# Mutations in a minibinder against a Rhizobiaceae thermonuclease family protein

Target sequence: MRTLAFDDAEQRAGGQDSFPVSSIDKATRSKARVYRGHYPVCSFPAARRRNCVIDGDTFYLGGDLIRISDIDAPETHPPRCAREADLGDRATTRLSSLLSAGPFQLVRRGRDLDKYGRRLRIVMRDDRSIGGMLVAEGLARPWTGKRRPWCPNGPST

Starting binder sequence: QLSVEDEEDEVDFGLYKLRRQASRDDDDDDDDGAPPPLQLNSPEARRVYYELLRLAREMERLRARRGQRPSRRQRRRFRYLFYRMMRLLAQQ

Predicted complex (target, then binder):
Amino acid sequence: MRTLAFDDAEQRAGGQDSFPVSSIDKATRSKARVYRGHYPVCSFPAARRRNCVIDGDTFYLGGDLIRISDIDAPETHPPRCAREADLGDRATTRLSSLLSAGPFQLVRRGRDLDKYGRRLRIVMRDDRSIGGMLVAEGLARPWTGKRRPWCPNGPST
Amino acid sequence: QLSVEDEEDEVDFGLYKLRRQASRDDDDDDDDGAPPPLQLNSPEARRVYYELLRLAREMERLRARRGQRPSRRQRRRFRYLFYRMMRLLAQQ
């Protein structure tokens, strides 16, 4: 706790947890643990004992549920409509491919855990955010502090 | 097909998704907040969701009591309802 609070204060020097990925210190990333391995799409609904991808912004790693904190991806399990289901499936498959394709690092920006017990991390490879790659492909959106609906008329219509 | 541990992992995952869906975030939420509200477009979707919530509450109550846990019948019923909910919502 004390170390995390210390690191959080320095990493949040006057900013919000929506800091651009480019502001993440290269030296901090070089010290982060490197992960590699196979990250298939989870057998539904999930086997938390295994590394696997739940949806386009959430995956299991080493028994932890990792939330990719710089993006928002379509919800799965359940989706809210056919469009969200389709985009969510595509984002999930793509994240599985990206994580499985080579090494990556997990970088904190802000607090360690959310209220659901998910670890909030940015996933980095070669100075690039893997979440950012999903955004560039139209499979996720940059996280802006609140969610936008993926369904055409919204969940409340 | 599924081991007992896999069945329990499925239940844990489904309960997590229901808790997240039911969570309300009415202020500055640094942890990304709850997903948007479900749109339950049919009487069937509403029936399935209500029954799923009722079963989830019963299962969580049992897990909170010493020496008790949801039965295999309850876990399989939960799985069935959760999959059915997913299908109904993915088609609307």

All structures and outcomes below were computed from models of the binding interface, not measured.

## The third helix and the acidic loop

Under Phe82Tyr and Ala90Arg together, the interface was predicted to become weaker. Binder residue 82 lost its packing on target Phe44, kept that on His77 and gained a hydrogen bond to the His77 backbone. Arg90 exchanged a backbone hydrogen bond with target Ala82 for packing on Pro79 and Ala85 and a salt bridge with target Asp89. Neither mutation was kept, and their effects could not be separated.

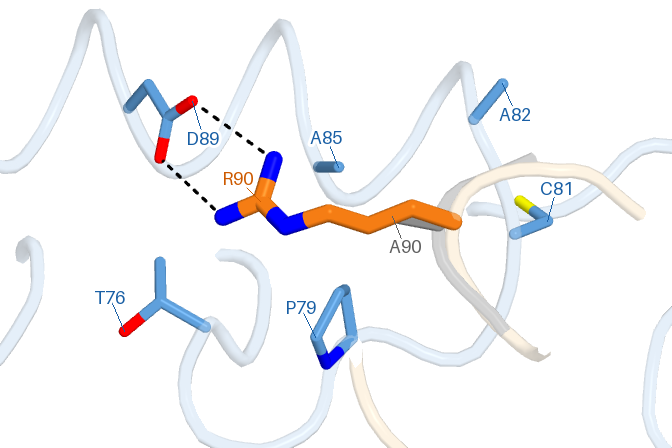
Ala90Arg near target Pro79, Ala85 and Asp89, with the old side chain gray, the new one orange and target residues blue. Each close-up shows one of several predicted models, with close polar atoms joined by dashes; some don't hold up in repeat predictions, and the text doesn't count them.

The Asp25Glu/Leu89Met variant seemingly had higher predicted affinity than the starting binder, and it became the working design. Residue 25 lost a marginal contact with target Lys115. Residue 89 stayed against target Pro78 and traded a backbone hydrogen bond with Cys81 for packing on Arg80. Flexible methionine may suit this surface, although neither mutation was tested alone.

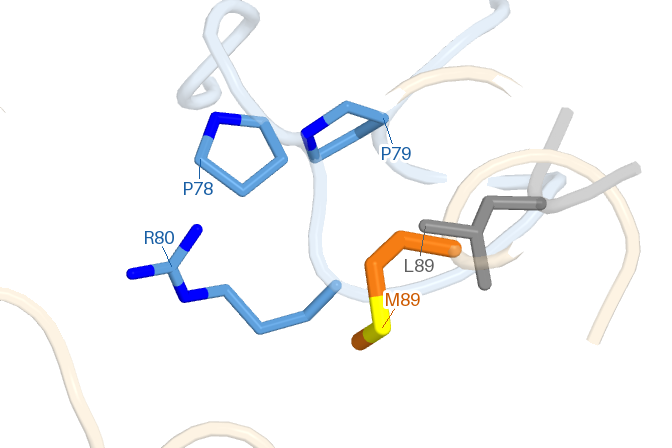
Leu89Met with target Pro78, Pro79 and Arg80.

Asp31Phe with Phe82Asn appeared to leave predicted affinity far lower, and no reliable binding arrangement emerged. Asp31 had only brushed target Lys115, whereas Phe82 had rested on target Phe44 and His77. Losing that aromatic packing could have been costly, but so could replacing an acid near a basic surface.

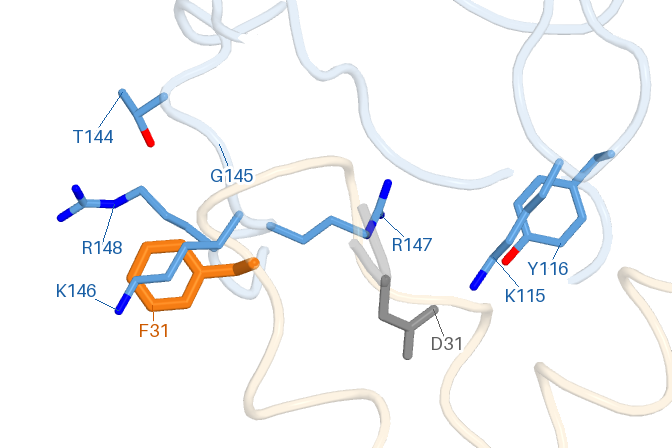
Asp31Phe near target Lys115, Lys146 and Arg147, with the variant superimposed on the earlier pose.

## The first helix

With Tyr16Ile, the modelled interface became much weaker, and the binder could not be placed with confidence. Tyr16 had packed against target Leu65, Tyr116 and Arg118 and hydrogen-bonded to Arg118. Isoleucine lacks both the ring and the hydroxyl that presumably fitted this site.

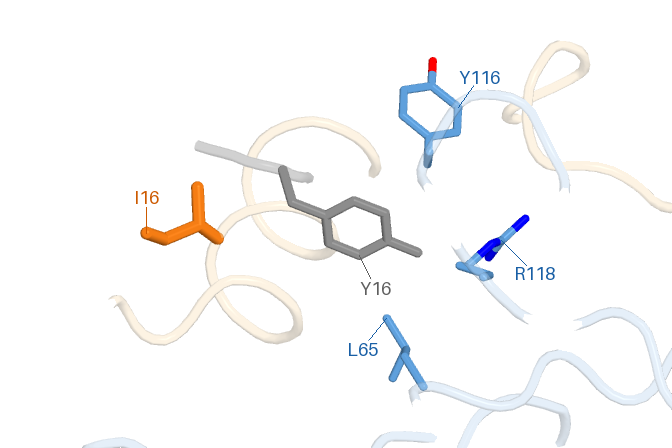
Tyr16Ile with target Leu65, Tyr116 and Arg118.

The Glu10Lys variant's computed affinity was far below that of the working design, and its position on the target was uncertain. Glu10 had lain against target Pro45. A positive charge may be poorly tolerated so near the target's Arg48, Arg49 and Arg50.

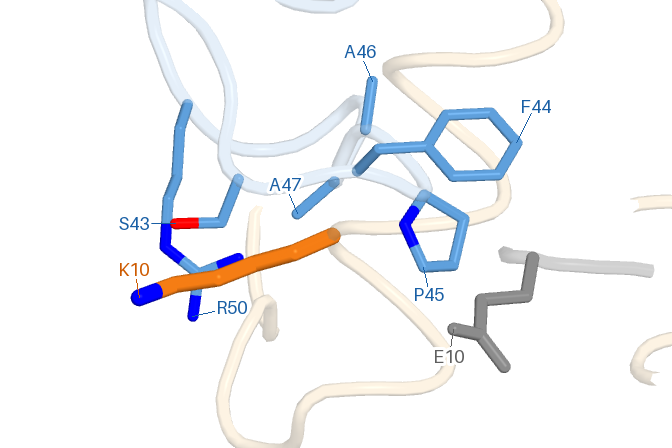
Glu10Lys near target Phe44, Pro45 and Arg50, with the variant superimposed on the earlier pose.

## The binder's C-terminal end and flanking contacts

It would seem that Ala90Thr lowered predicted affinity. Alanine had lightly touched target Pro79, Cys81, Ala82 and Ala85, whereas threonine made no lasting contact. Binder Phe82 and Met86 also left target Phe44, and Met89 left Arg80, suggesting that the larger side chain shifted the helix.

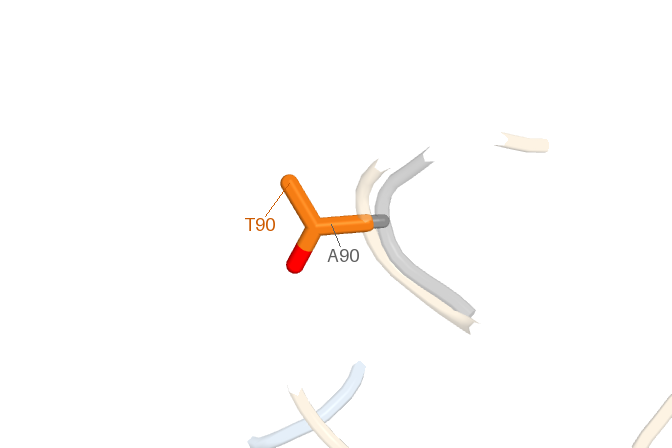
Ala90Thr, with the old binder superimposed on the new pose and no target residue near enough to draw.

Under Arg24Lys and Gly33Ser, the predicted interface was neither clearly stronger nor weaker, and the pair was not retained. Residue 24 had no persistent target contact in either form. Ser33 packed on target Trp143 and hydrogen-bonded to Arg147, both of which glycine had only grazed. Binder Phe82 and Tyr83 lost contact with target Phe44, perhaps offsetting these gains.

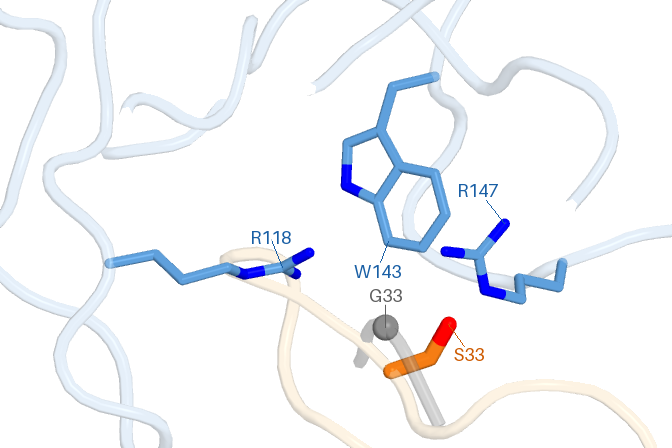
Gly33Ser with target Arg118, Trp143 and Arg147.

The Tyr16Phe/Met89Asp variant showed much lower predicted affinity than the working design and yielded no dependable model of the complex. Phenylalanine removed the hydroxyl available to bond with target Arg118, while aspartate put a short, charged group where methionine had covered target Pro78 and Arg80. Either change could have been responsible.

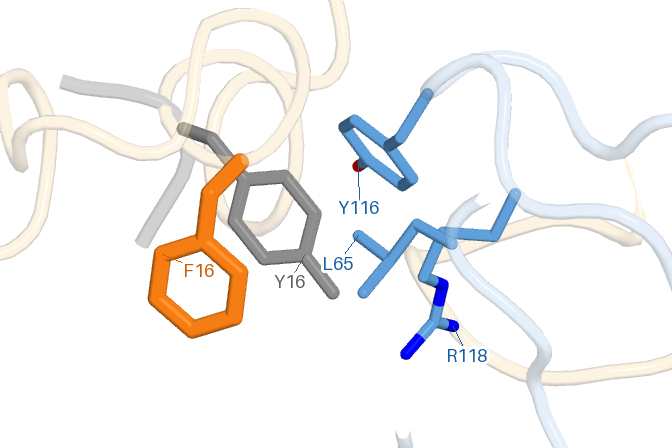
Tyr16Phe with target Leu65, Tyr116 and Arg118.

Ala90Val appeared to reduce computed affinity. Valine did not maintain alanine's light contacts around target Pro79 and Ala82, and binder Tyr83 and Gln92 lost hydrogen bonds to the backbones of target Phe44 and Arg80, respectively. As valine resembles threonine in shape but is nonpolar, size or branching seemed a likelier cause than polarity.

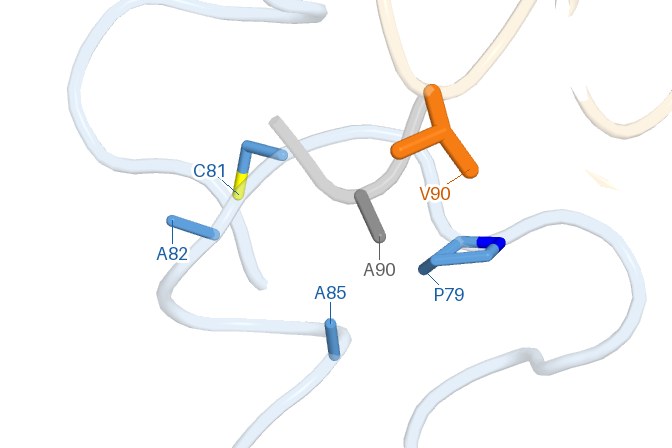
Ala90Val with target Pro79, Cys81, Ala82 and Ala85.

Under Ala90Leu, the interface was predicted to weaken. Leucine did pack on target Pro79, but binder Phe82 came away from target Phe44 and His77. Every larger residue tried at position 90 coincided with lost contacts along the third helix, consistent with limited room at its tip.

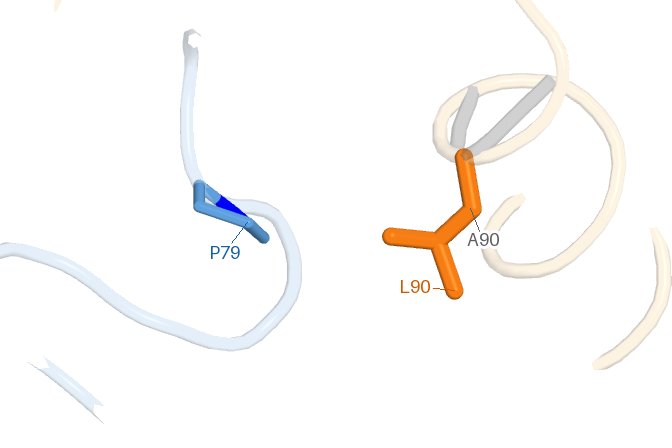
Ala90Leu beside target Pro79, with the old binder superimposed on the new pose.

## Charged positions in the loop and first helix

The Glu25Lys variant's predicted affinity was seemingly about the same as the working design's, and Glu25 was kept. Neither side chain engaged the target consistently, which probably explains why reversing the charge mattered little.

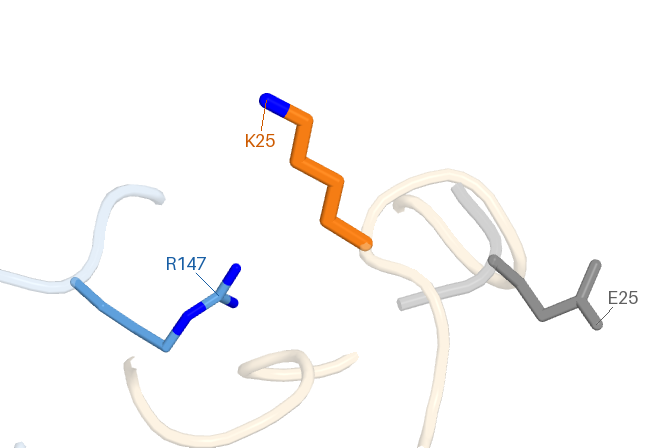
Glu25Lys near target Arg147, with the old binder superimposed on the new pose.

It would seem that Lys17Leu left predicted affinity far lower. Leucine preserved the packing on target His77 but could not form lysine's salt bridge with target Glu75. That charge pair therefore appeared important, even on a largely basic target surface.

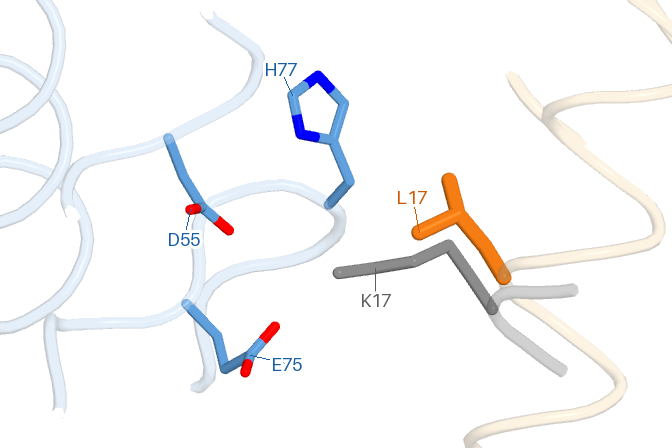
Lys17Leu with target Asp55, Glu75 and His77.

With Gly33Asp, the modelled interface became stronger, and the mutation entered the working design. Where glycine had scarcely reached target Trp143 and Arg147, aspartate packed on Trp143 and formed salt bridges with Arg67, Arg118 and Arg147. These apparently outweighed the nearby like charge of target Asp114. The earlier variant carrying neutral Ser33 had shown no such gain, suggesting that charge mattered here.

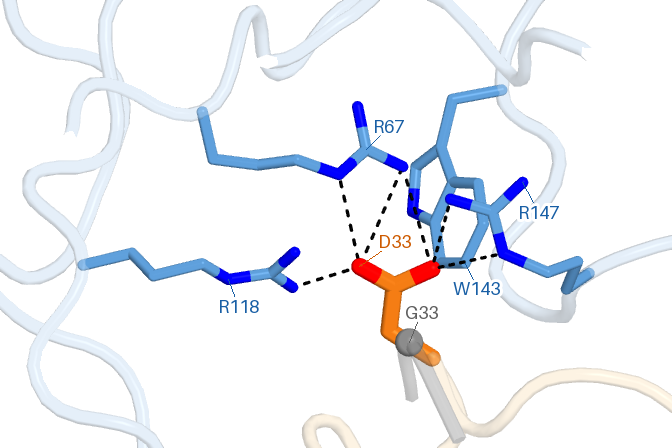
Gly33Asp with target Arg67, Arg118, Trp143 and Arg147.

## The N-terminal region and second helix

The Glu10Phe variant had higher computed affinity than the working design, which it replaced. Glutamate had packed only on target Pro45, whereas phenylalanine covered Phe44, Pro45 and Ala46. Binder Asp9 also gained packing on target Arg48. This nonpolar patch among arginines seemed to prefer an aromatic ring, tolerate an acid and disfavor lysine.

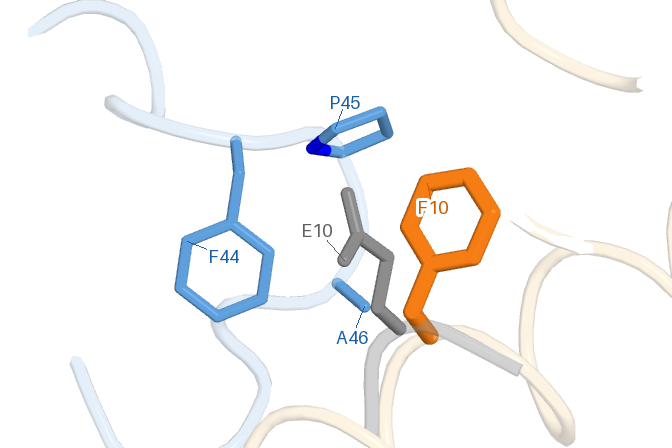
Glu10Phe with target Phe44, Pro45 and Ala46.

Glu60Asp appeared to leave predicted affinity about where it was and was not carried forward. This second-helix position had no stable contact with the target before or after. Binder Ser23 lost a hydrogen bond to target Lys115, with little apparent cost.

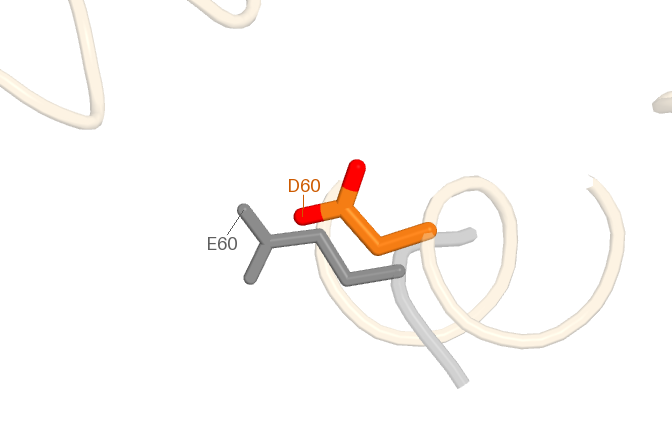
Glu60Asp, with no target residue near enough to draw.

Under Asp6Glu, the predicted interface was essentially unchanged in strength, so Asp6 remained. Both residues packed on target Phe44, and the longer glutamate added a salt bridge with target Arg50. The contacts did not explain why this brought no clear gain.

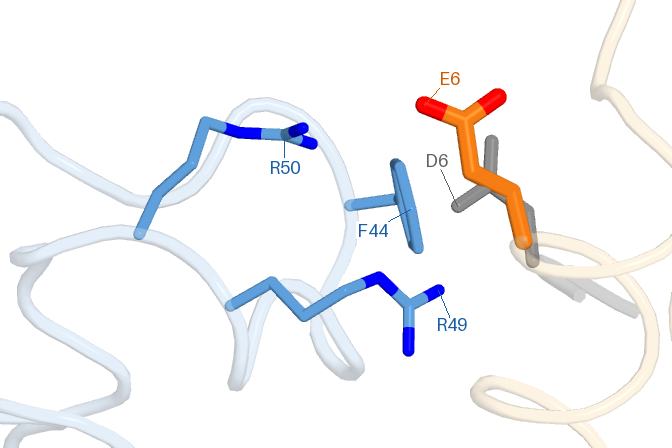
Asp6Glu with target Phe44, Arg49 and Arg50.

## The resulting design and the target's preferences

The best design combined Glu10Phe, Asp25Glu, Gly33Asp and Leu89Met. Its interface was modelled with confidence and predicted to be far stronger than that of the starting binder.

Final binder sequence: QLSVEDEEDFVDFGLYKLRRQASREDDDDDDDDAPPPLQLNSPEARRVYYELLRLAREMERLRARRGQRPSRRQRRRFRYLFYRMMRLMAQQ

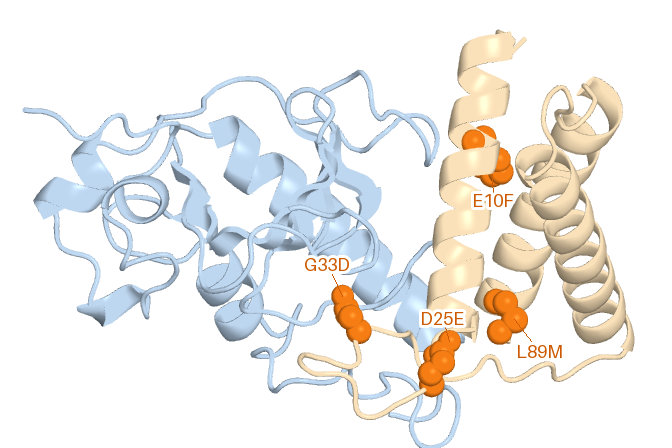
The final complex, with the target pale blue, the binder pale orange and side chains differing from the start shown as orange spheres.

On the binder's first helix, the predictions favored phenylalanine at position 10 against target Phe44 to Ala46, tyrosine at 16 against Leu65, Tyr116 and Arg118, and lysine at 17 paired with Glu75. In the loop, they favored aspartate at 33, facing target Arg67, Arg118 and Arg147. Binder Phe13, Asp9 and Asp12 were never varied, but the first packed on target Pro45, Ile54 and His77 and the acids paired with Arg48.

On the third helix, the favored design kept nonpolar Phe82, Met86 and Met89 along target His77, Pro78 and Arg80, although the evidence for positions 82 and 89 came only from paired mutations and 86 was untested. Small alanine was preferred at 90. Positions 6, 25 and 60 tolerated the substitutions tried.

The predictions argued against a positive charge at binder position 10, replacing the tyrosine at 16, removing the charge at 17 and enlarging residue 90.